The target is a DUF177 domain-containing protein from Chromatiales, and the sequence shown may be just one domain. The site is a surface of β-strands and adjoining loops, where hydrophobic and charged side chains face an antibody Fv.

Target sequence: MLTFPRTAQADPAEIESVFKEELAAMAPDELPLQRGMAHGSVADGERLSAMVIRADIDADHVRIRAGLFFSSVVAGCACHNDPTPMAEEAEYCEASFEIERPGGSTVVRLLD

Starting Fv: VH: QVQLQESGPGLVAPSQSLSITCTVSGFSLTDSIINWVRQPPGKGLEWLGMIDGERYIFYNSALKSRLSISKDNSKSQVFLKMNSLHTDDTARYYCARDEKMVMAYWGQGTTLTVSS VL: DIVLTQSPASLSASVGETVTITCRASGNIGDHLAWYQQKQGKSPQLLVYYADYLADGVPSRFSGSGSGTQYSLKINSLQPEDFGSYYCQHIVANSTTFGGGTKLEIK

Modelled complex:
């Protein structure tokens, strides 16, 4: 279950920064990065970064549209005894985060 | 106050390499997205590439083999390098900072002339 | 690879007129369209983002609209400071493109 409890309770002036901090602390596999990939074979969200495009706040929800920057790797067949590093590709996708207040239960949807 | 300023060599011979520096102030480069855009004399805007706060880099695919973007957060500088210059690379070169994925803040630009 | 086609390429109009500039995308880009104004000798300035949101400080006589593949910038009651070039842009991190521009001149 994906949750953003700090974001759900943040003041409007701080919501974008709190969201970015909470997202950065999240395990990457909780996000649909694999479906958002355009170039590589395997999504790698270890150094995920986000830009908040829009935040809409009401009494019951915080709704965030964010751009997500992450990497992917091209899974290759040259892995045993080969010092060649796997190729990395920069990836970008957009997602909406619908965060319920005050508990922070969240639905993430990829945007086209 | 957000400011970006480009500086470069002005005049370069064909087949040489270009290096342009974007020096920023009034915001943290570490957390920012910076784009490079050029405009040939009398022509439109052409996006060259971008670098984000985690150093993910995207390039215009038509120019990718000749471009390199990098940054130094401690100096508040972003660098554009382009090799194998031709006269068609004559243009005004801009850096711009994104806000909400759009180029909200632009430098004044610096002109590059590629001529024998 | 999205291509943006702006029309008209140039336009003459008088102060006080209303004009519309169009941008057509070669494929569906949703709301991922921005507009920029560039006065002669100056850097571009953001006018509209995500198809219809006005950037801070932009006068309300400017408005953007459109979706899918067809977008417009409308300027009501032209002012002397509105003359210059206008560019649309597809908002995307890894393949962003600009339209060819529309030059708006005083008649």
């Amino acid at each position: 279950m994906l949750t953003f409890p700090r974001t759900a309770q943040a003041d409007p002036a701080e919501i974008e920064s709190v969201f970015k901090e909470e997202l950065a602390a999240m395990a990457p596999d909780e996000l649909p990065l694999q479906r958002g990939m355009a170039h590589g074979s395997v999504a790698d969200g270890e150094r995920l970064s986000a830009m908040v495009i829009r935040a809409d706040i009401d009494a019951d929800h915080v709704r965030i549209r964010a751009g997500l920057f992450f990497s992917s790797v091209v899974a290759g067949c040259a892995c045993h005894n080969d010092p060649t590093p796997m190729a990395e590709e920069a990836e970008y996708c957009e997602a909406s985060f619908e965060i319920e207040r005050p508990g922070g239960s969240t639905v993430v949807r990829l945007l086209d | 106050q957000v400011q970006l300023q480009e500086s470069g060599p002005g005049l370069v011979a064909p087949s040489q390499s270009l290096s342009i520096t974007c020096t920023v102030s009034g915001f943290s480069l570490t957390d920012s997205i910076i784009n490079w855009v050029r405009q040939p004399p009398g022509k439109g805007l052409e996006w060259l590439g971008m670098i984000d706060g985690e150093r993910y880099i995207f390039y215009n695919s038509a120019l990718k083999s000749r471009l390199s973007i990098s940054k130094d957060n401690s100096k508040s500088q972003v660098f554009l390098k382009m090799n194998s210059l031709h006269t068609d690379d004559t243009a005004r070169y801009y850096c711009a900072r994104d806000e909400k994925m759009v180029m909200a803040y632009w430098g004044q630009g610096t002109t590059l002339t590629v001529s024998s | 690879d999205i291509v943006l086609t702006q029309s008209p390429a140039s336009l003459s109009a008088s102060v006080g007129e209303t004009v519309t500039i169009t941008c057509r995308a070669s494929g569906n880009i949703g709301d991922h369209l921005a507009w920029y104004q560039q006065k002669q000798g100056k850097s571009p300035q953001l006018l509209v983002y995500y198809a219809d949101y006005l950037a801070d400080g932009v006068p309300s006589r400017f408005s953007g609209s459109g979706s899918g593949t067809q977008y417009s910038l409308k300027i009501n009651s032209l002012q002397p400071e509105d003359f210059g070039s206008y560019y649309c842009q597809h908002i995307v991190a890894n393949s962003t493109t600009f339209g060819g521009g529309t030059k708006l001149e005083i008649k």

Numbering is sequential along each chain. H: and L: mark the antibody's heavy and light chains, and unprefixed residues belong to the target. All structures and substitution effects come from computational prediction rather than measurement. Each mutant is compared with the parent sequence, the best design up to that point.

## Mutant 1

Problem: What follows from changing H:phenylalanine 58 to leucine in CDR-H2?

Solution: Predicted binding is far weaker. The phenylalanine rests against Phe69, Ala90 and Glu91. The mutant cannot be placed reliably, so a need for the broad aromatic ring is only an inference.

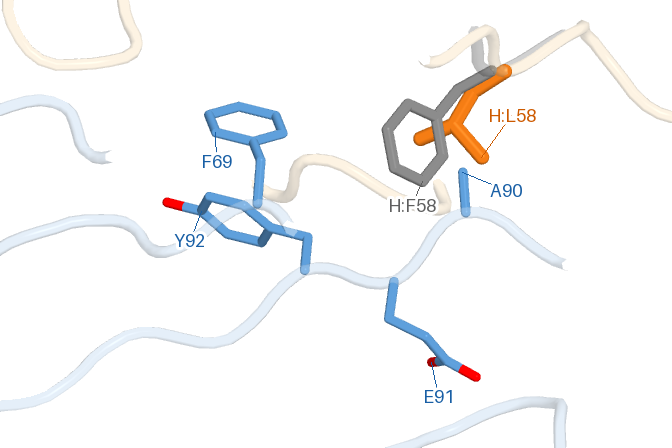
H:phenylalanine 58 (gray) to leucine (orange), overlaid on the parent pose, with target Phe69, Ala90, Glu91 and Tyr92 in blue. The close-ups each come from a single predicted structure, whose polar contacts are dashed; the description keeps to bonds found in a majority of the models.

## Mutant 2

Problem: How does H:glutamate 54 to alanine, in CDR-H2, fare?

Solution: It is predicted to be highly advantageous and is kept. A salt bridge with Arg47 and contact with Ser49 give way to a hydrogen bond from the alanine's backbone to Arg47. The smaller residue may let the loop settle better.

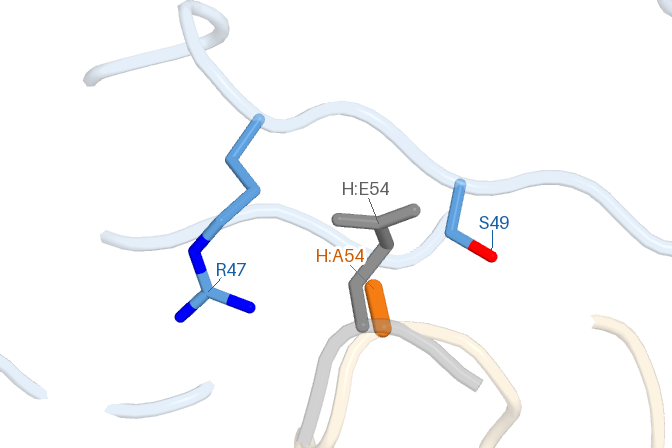
H:glutamate 54 to alanine, beside Arg47 and Ser49.

## Mutant 3

Problem: What does H:methionine 101 to tryptophan do in CDR-H3?

Solution: It is predicted to destabilize the complex. Methionine touches Met51, Ile53, Phe69 and Tyr92. Tryptophan adds a hydrogen bond to Tyr92 but loses Phe69, and the antibody docks differently, perhaps to accommodate the rigid ring.

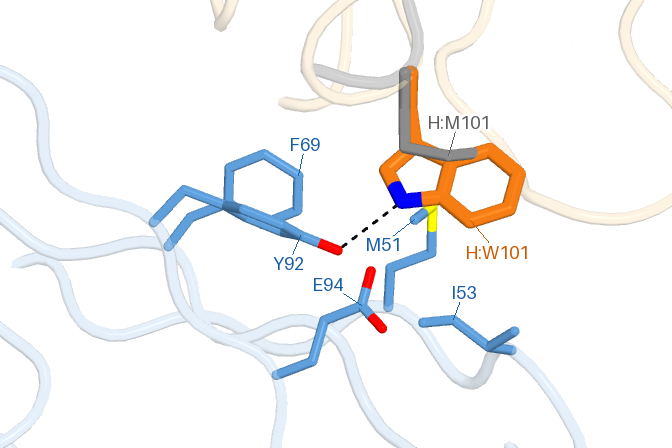
H:methionine 101 to tryptophan near Met51, Ile53, Phe69 and Tyr92, with the parent overlaid on the new pose.

## Mutant 4

Problem: In CDR-L2, what is the effect of L:tyrosine 53 to glutamate?

Solution: Predicted binding is stronger, and the substitution is carried forward. Tyrosine lies against Arg54 and hydrogen-bonds to it. Glutamate forms a salt bridge instead, plausibly a better match for that positive charge.

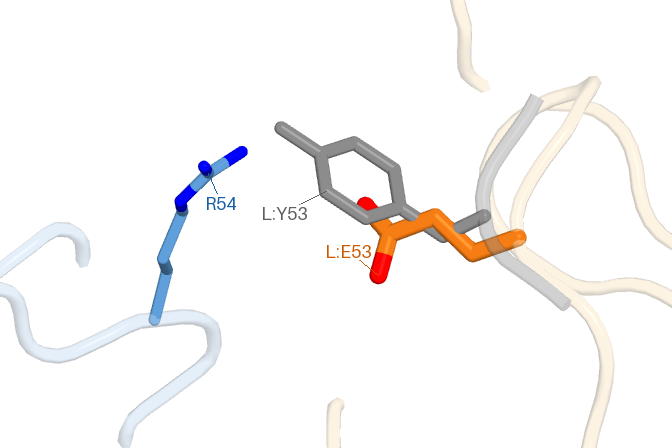
L:tyrosine 53 to glutamate, beside Arg54.

## Mutant 5

Problem: What happens when H:aspartate 52 to glutamate (CDR-H2) accompanies H:lysine 100 to alanine (CDR-H3)?

Solution: The pair is predicted to be severely damaging. H:Glu52 retains the Ser49 hydrogen bond and Phe69 contact, and H:Ala100 still touches Ile53, but the antibody shifts. These contacts do not single out either substitution.

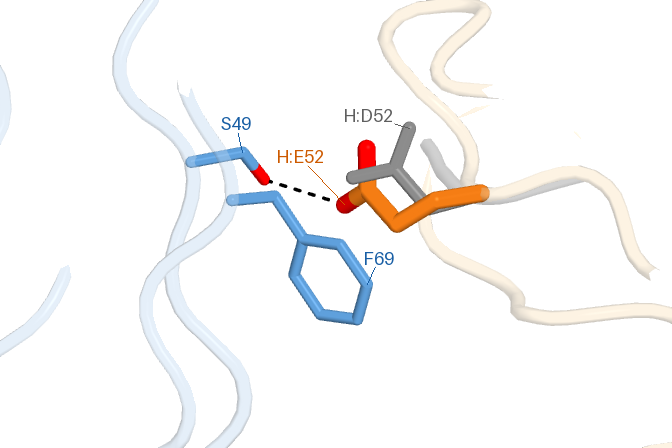
H:aspartate 52 to glutamate in the double mutant, with Ser49 and Phe69.

## Mutant 6

Problem: What does H:aspartate 52 to glutamate do alone?

Solution: Predicted binding is again far weaker, so this substitution suffices for a large loss. Ser49 and Phe69 remain engaged, but the H:Ala54 backbone bond to Arg47 disappears. The extra methylene may displace the loop.

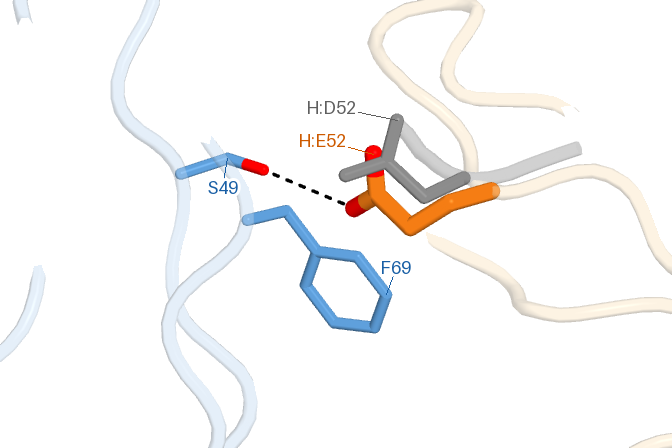
H:aspartate 52 to glutamate alone, with Ser49 and Phe69.

## Mutant 7

Problem: How do L:histidine 32 to arginine (CDR-L1) and L:asparagine 94 to threonine (CDR-L3) fare together?

Solution: They are predicted to stabilize the complex, and both join the parent sequence. Histidine touches and hydrogen-bonds to Glu94, whereas arginine forms a salt bridge with it and bonds to the Asp112 backbone, despite approaching positive Arg65. Threonine meets Tyr92, where asparagine has no consistent contact. Either substitution, or both, could supply the gain.

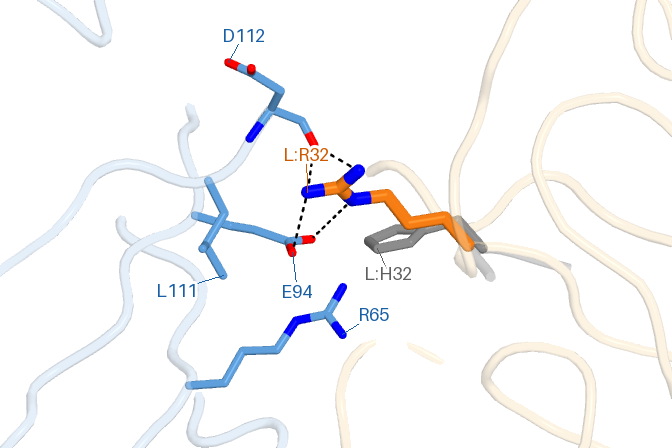
L:histidine 32 to arginine, among Arg65, Glu94, Leu111 and Asp112.

## Mutant 8

Problem: What results from H:isoleucine 33 to methionine in CDR-H1?

Solution: The substitution is predicted to be damaging. Isoleucine spans Met51 and Phe69, while methionine reaches only Met51. A new contact between H:Asp98 and Met51 apparently fails to compensate.

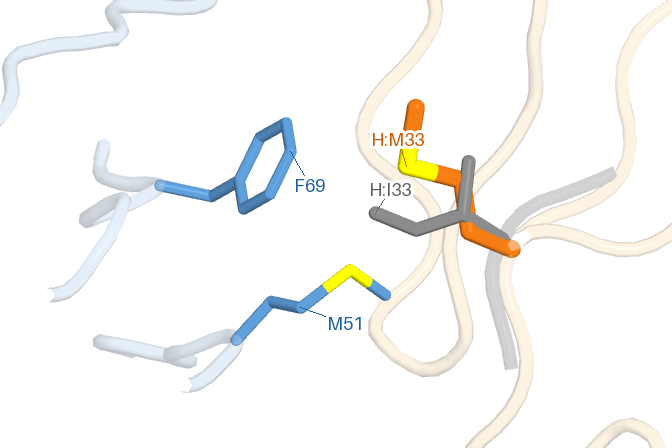
H:isoleucine 33 to methionine, beside Met51 and Phe69.

## Mutant 9

Problem: What if H:methionine 101 to arginine is combined with L:arginine 32 to lysine?

Solution: Predicted binding is much weaker. H:Arg101 brings charge to a hydrophobic patch, keeping Met51 and Tyr92 but losing Ile53 and Phe69. L:Lys32 keeps the Glu94 salt bridge without the Asp112 bond, and H:Tyr56 loses contact with Ser49. The two substitutions' effects cannot be separated.

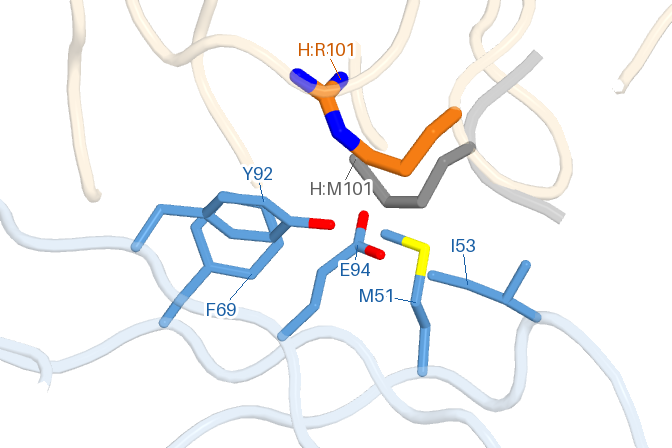
H:methionine 101 to arginine, among Met51, Ile53, Phe69 and Tyr92.

## Mutant 10

Problem: How does the complex respond to L:alanine 93 to serine in CDR-L3?

Solution: Predicted binding is essentially unchanged, and alanine stays. Both small residues sit against Phe69 and Tyr92, although H:Phe58 loses its Tyr92 contact in the mutant.

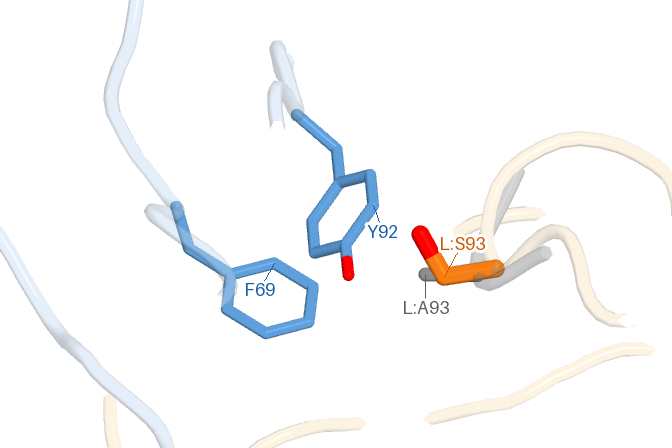
L:alanine 93 to serine, beside Phe69 and Tyr92.

## Mutant 11

Problem: What is the effect of L:arginine 32 to methionine?

Solution: It is predicted to destabilize the complex greatly. Methionine gives up the bonds to Glu94 and Asp112 and only grazes Ile53 and Arg65. Arg65 also loses its salt bridge with L:Asp31 and contact with L:Tyr50, while H:Met101 leaves Phe69. A new salt bridge from H:Lys100 to Glu16 and a hydrogen bond from L:Tyr50 to the Ile53 backbone seem insufficient replacements.

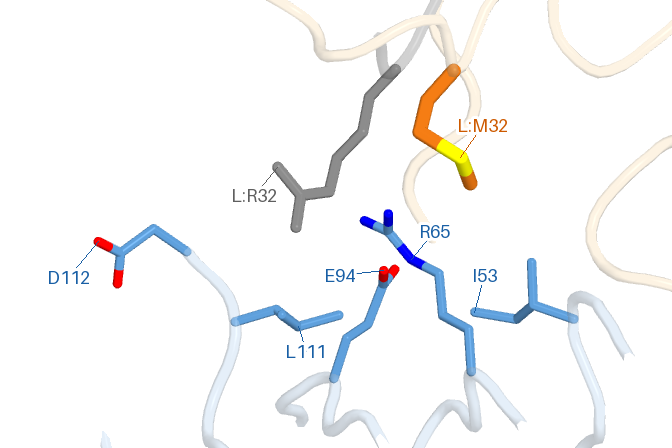
L:arginine 32 to methionine, with Ile53, Arg65, Glu94 and Asp112.

## Mutant 12

Problem: How does H:aspartate 52 to tyrosine fare?

Solution: Predicted binding is weaker. Tyrosine touches Ser49, Met51 and Phe69, and trades the Ser49 hydrogen bond for one to the Ala50 backbone. Its bulk seems to disturb the loop: H:Ala54 loses its Arg47 bond, H:Tyr56 no longer lies against Arg47 or Ser71, and H:Arg55 meets the similarly charged Arg47.

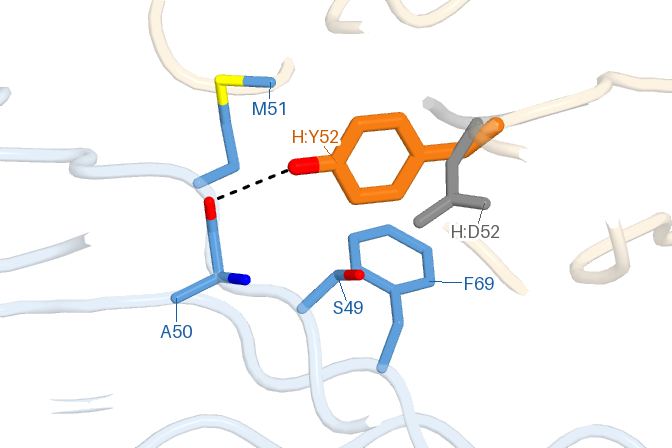
H:aspartate 52 to tyrosine, among Ser49, Ala50, Met51 and Phe69.

## Mutant 13

Problem: What follows from H:tyrosine 56 to histidine in CDR-H2?

Solution: It is predicted to be tolerated, without gain, so tyrosine stays. Histidine still touches Arg47, Phe69 and Phe70 but loses Ser49, Ser71, Ala90 and the Arg47 backbone bond. Meanwhile, L:Arg32 gains packing against Glu94. The retained ring contacts may be those that matter most.

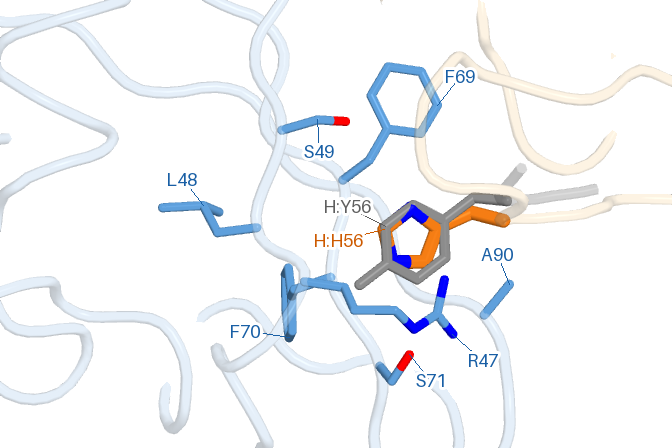
H:tyrosine 56 to histidine, with Arg47, Ser49, Phe69, Phe70, Ser71 and Ala90.

## Mutant 14

Problem: What does H:aspartate 52 to serine do?

Solution: It is predicted to be highly damaging. Serine may be too short to replace aspartate against Ser49 and Phe69, but the modelled placement is too uncertain to tell.

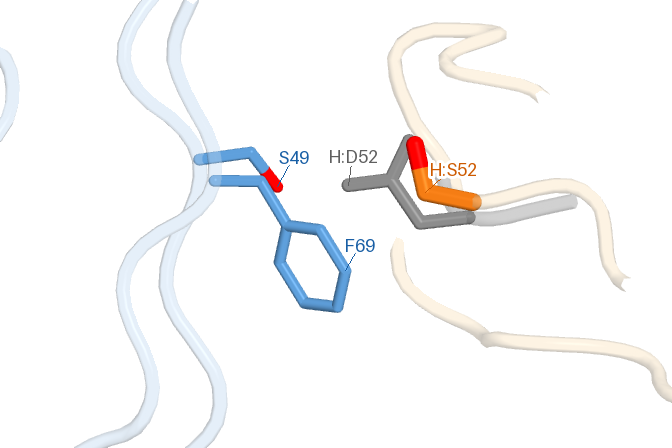
H:aspartate 52 to serine, overlaid on the parent pose beside Ser49 and Phe69.

## Mutant 15

Problem: What results from L:threonine 94 to isoleucine?

Solution: The change is predicted to be neutral, and threonine remains. Both branched side chains lean on Tyr92, suggesting that the hydroxyl is dispensable.

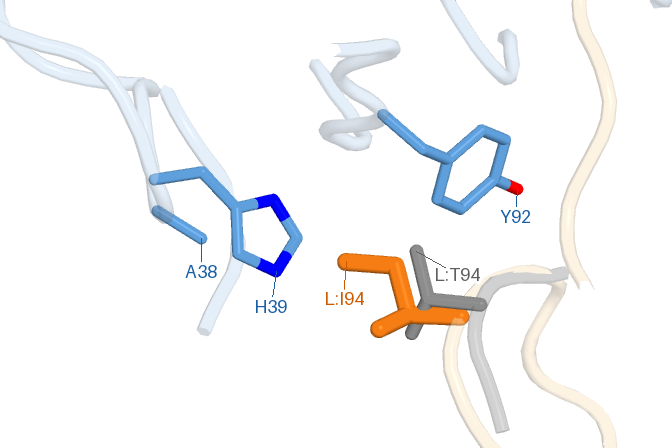
L:threonine 94 to isoleucine, with Ala38, His39 and Tyr92.

## Mutant 16

Problem: How does the complex respond to L:arginine 32 to proline?

Solution: Predicted binding is far weaker. Proline merely brushes Arg65, forfeiting the Glu94 salt bridge and Asp112 hydrogen bond. It may also constrain the loop's backbone.

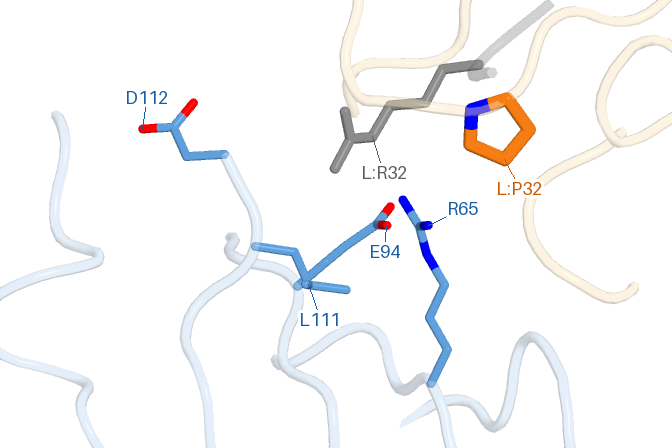
L:arginine 32 to proline, with Arg65, Glu94, Leu111 and Asp112.

## What the predictions favor

The best design combines H:glutamate 54 to alanine, L:tyrosine 53 to glutamate, L:histidine 32 to arginine and L:asparagine 94 to threonine. Its interface is confidently modelled, and predicted binding is far stronger than at the start.

Final Fv: VH: QVQLQESGPGLVAPSQSLSITCTVSGFSLTDSIINWVRQPPGKGLEWLGMIDGARYIFYNSALKSRLSISKDNSKSQVFLKMNSLHTDDTARYYCARDEKMVMAYWGQGTTLTVSS VL: DIVLTQSPASLSASVGETVTITCRASGNIGDRLAWYQQKQGKSPQLLVYYADELADGVPSRFSGSGSGTQYSLKINSLQPEDFGSYYCQHIVATSTTFGGGTKLEIK

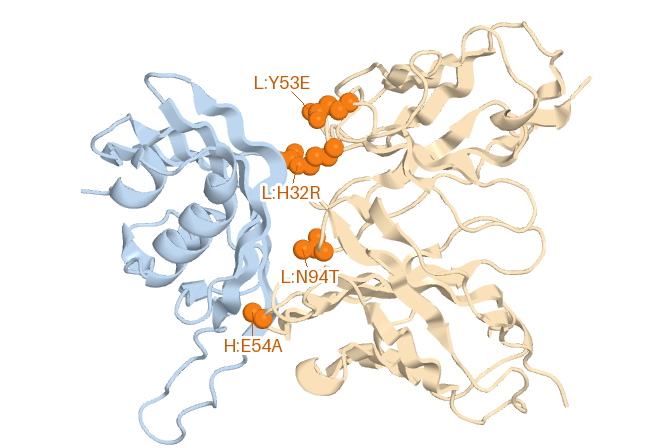
The final complex, with the target pale blue, the antibody pale orange and substituted side chains as orange spheres.

The predictions favor covering Met51, Ile53, Phe69 and Tyr92 with hydrophobic side chains: branched H:Ile33, aromatic H:Phe58 and flexible H:Met101. Beside Arg47 and Ser49, they favor small H:Ala54 and the short carboxylate of H:Asp52. There is latitude for tyrosine or histidine at H:56, alanine or serine at L:93, and threonine or isoleucine at L:94.

On the light chain, they favor complementary charges, with L:Arg32 reaching Glu94 and the Asp112 backbone while L:Asp31 pairs with Arg65. L:Glu53 is also preferred, although its Arg54 salt bridge is not among the final model's steady contacts.

The predictions argue against methionine or proline at L:32, and against glutamate, serine or tyrosine at H:52. Hydrophobicity alone appears insufficient at the center, where methionine at H:33, leucine at H:58 and tryptophan at H:101 all weaken predicted binding.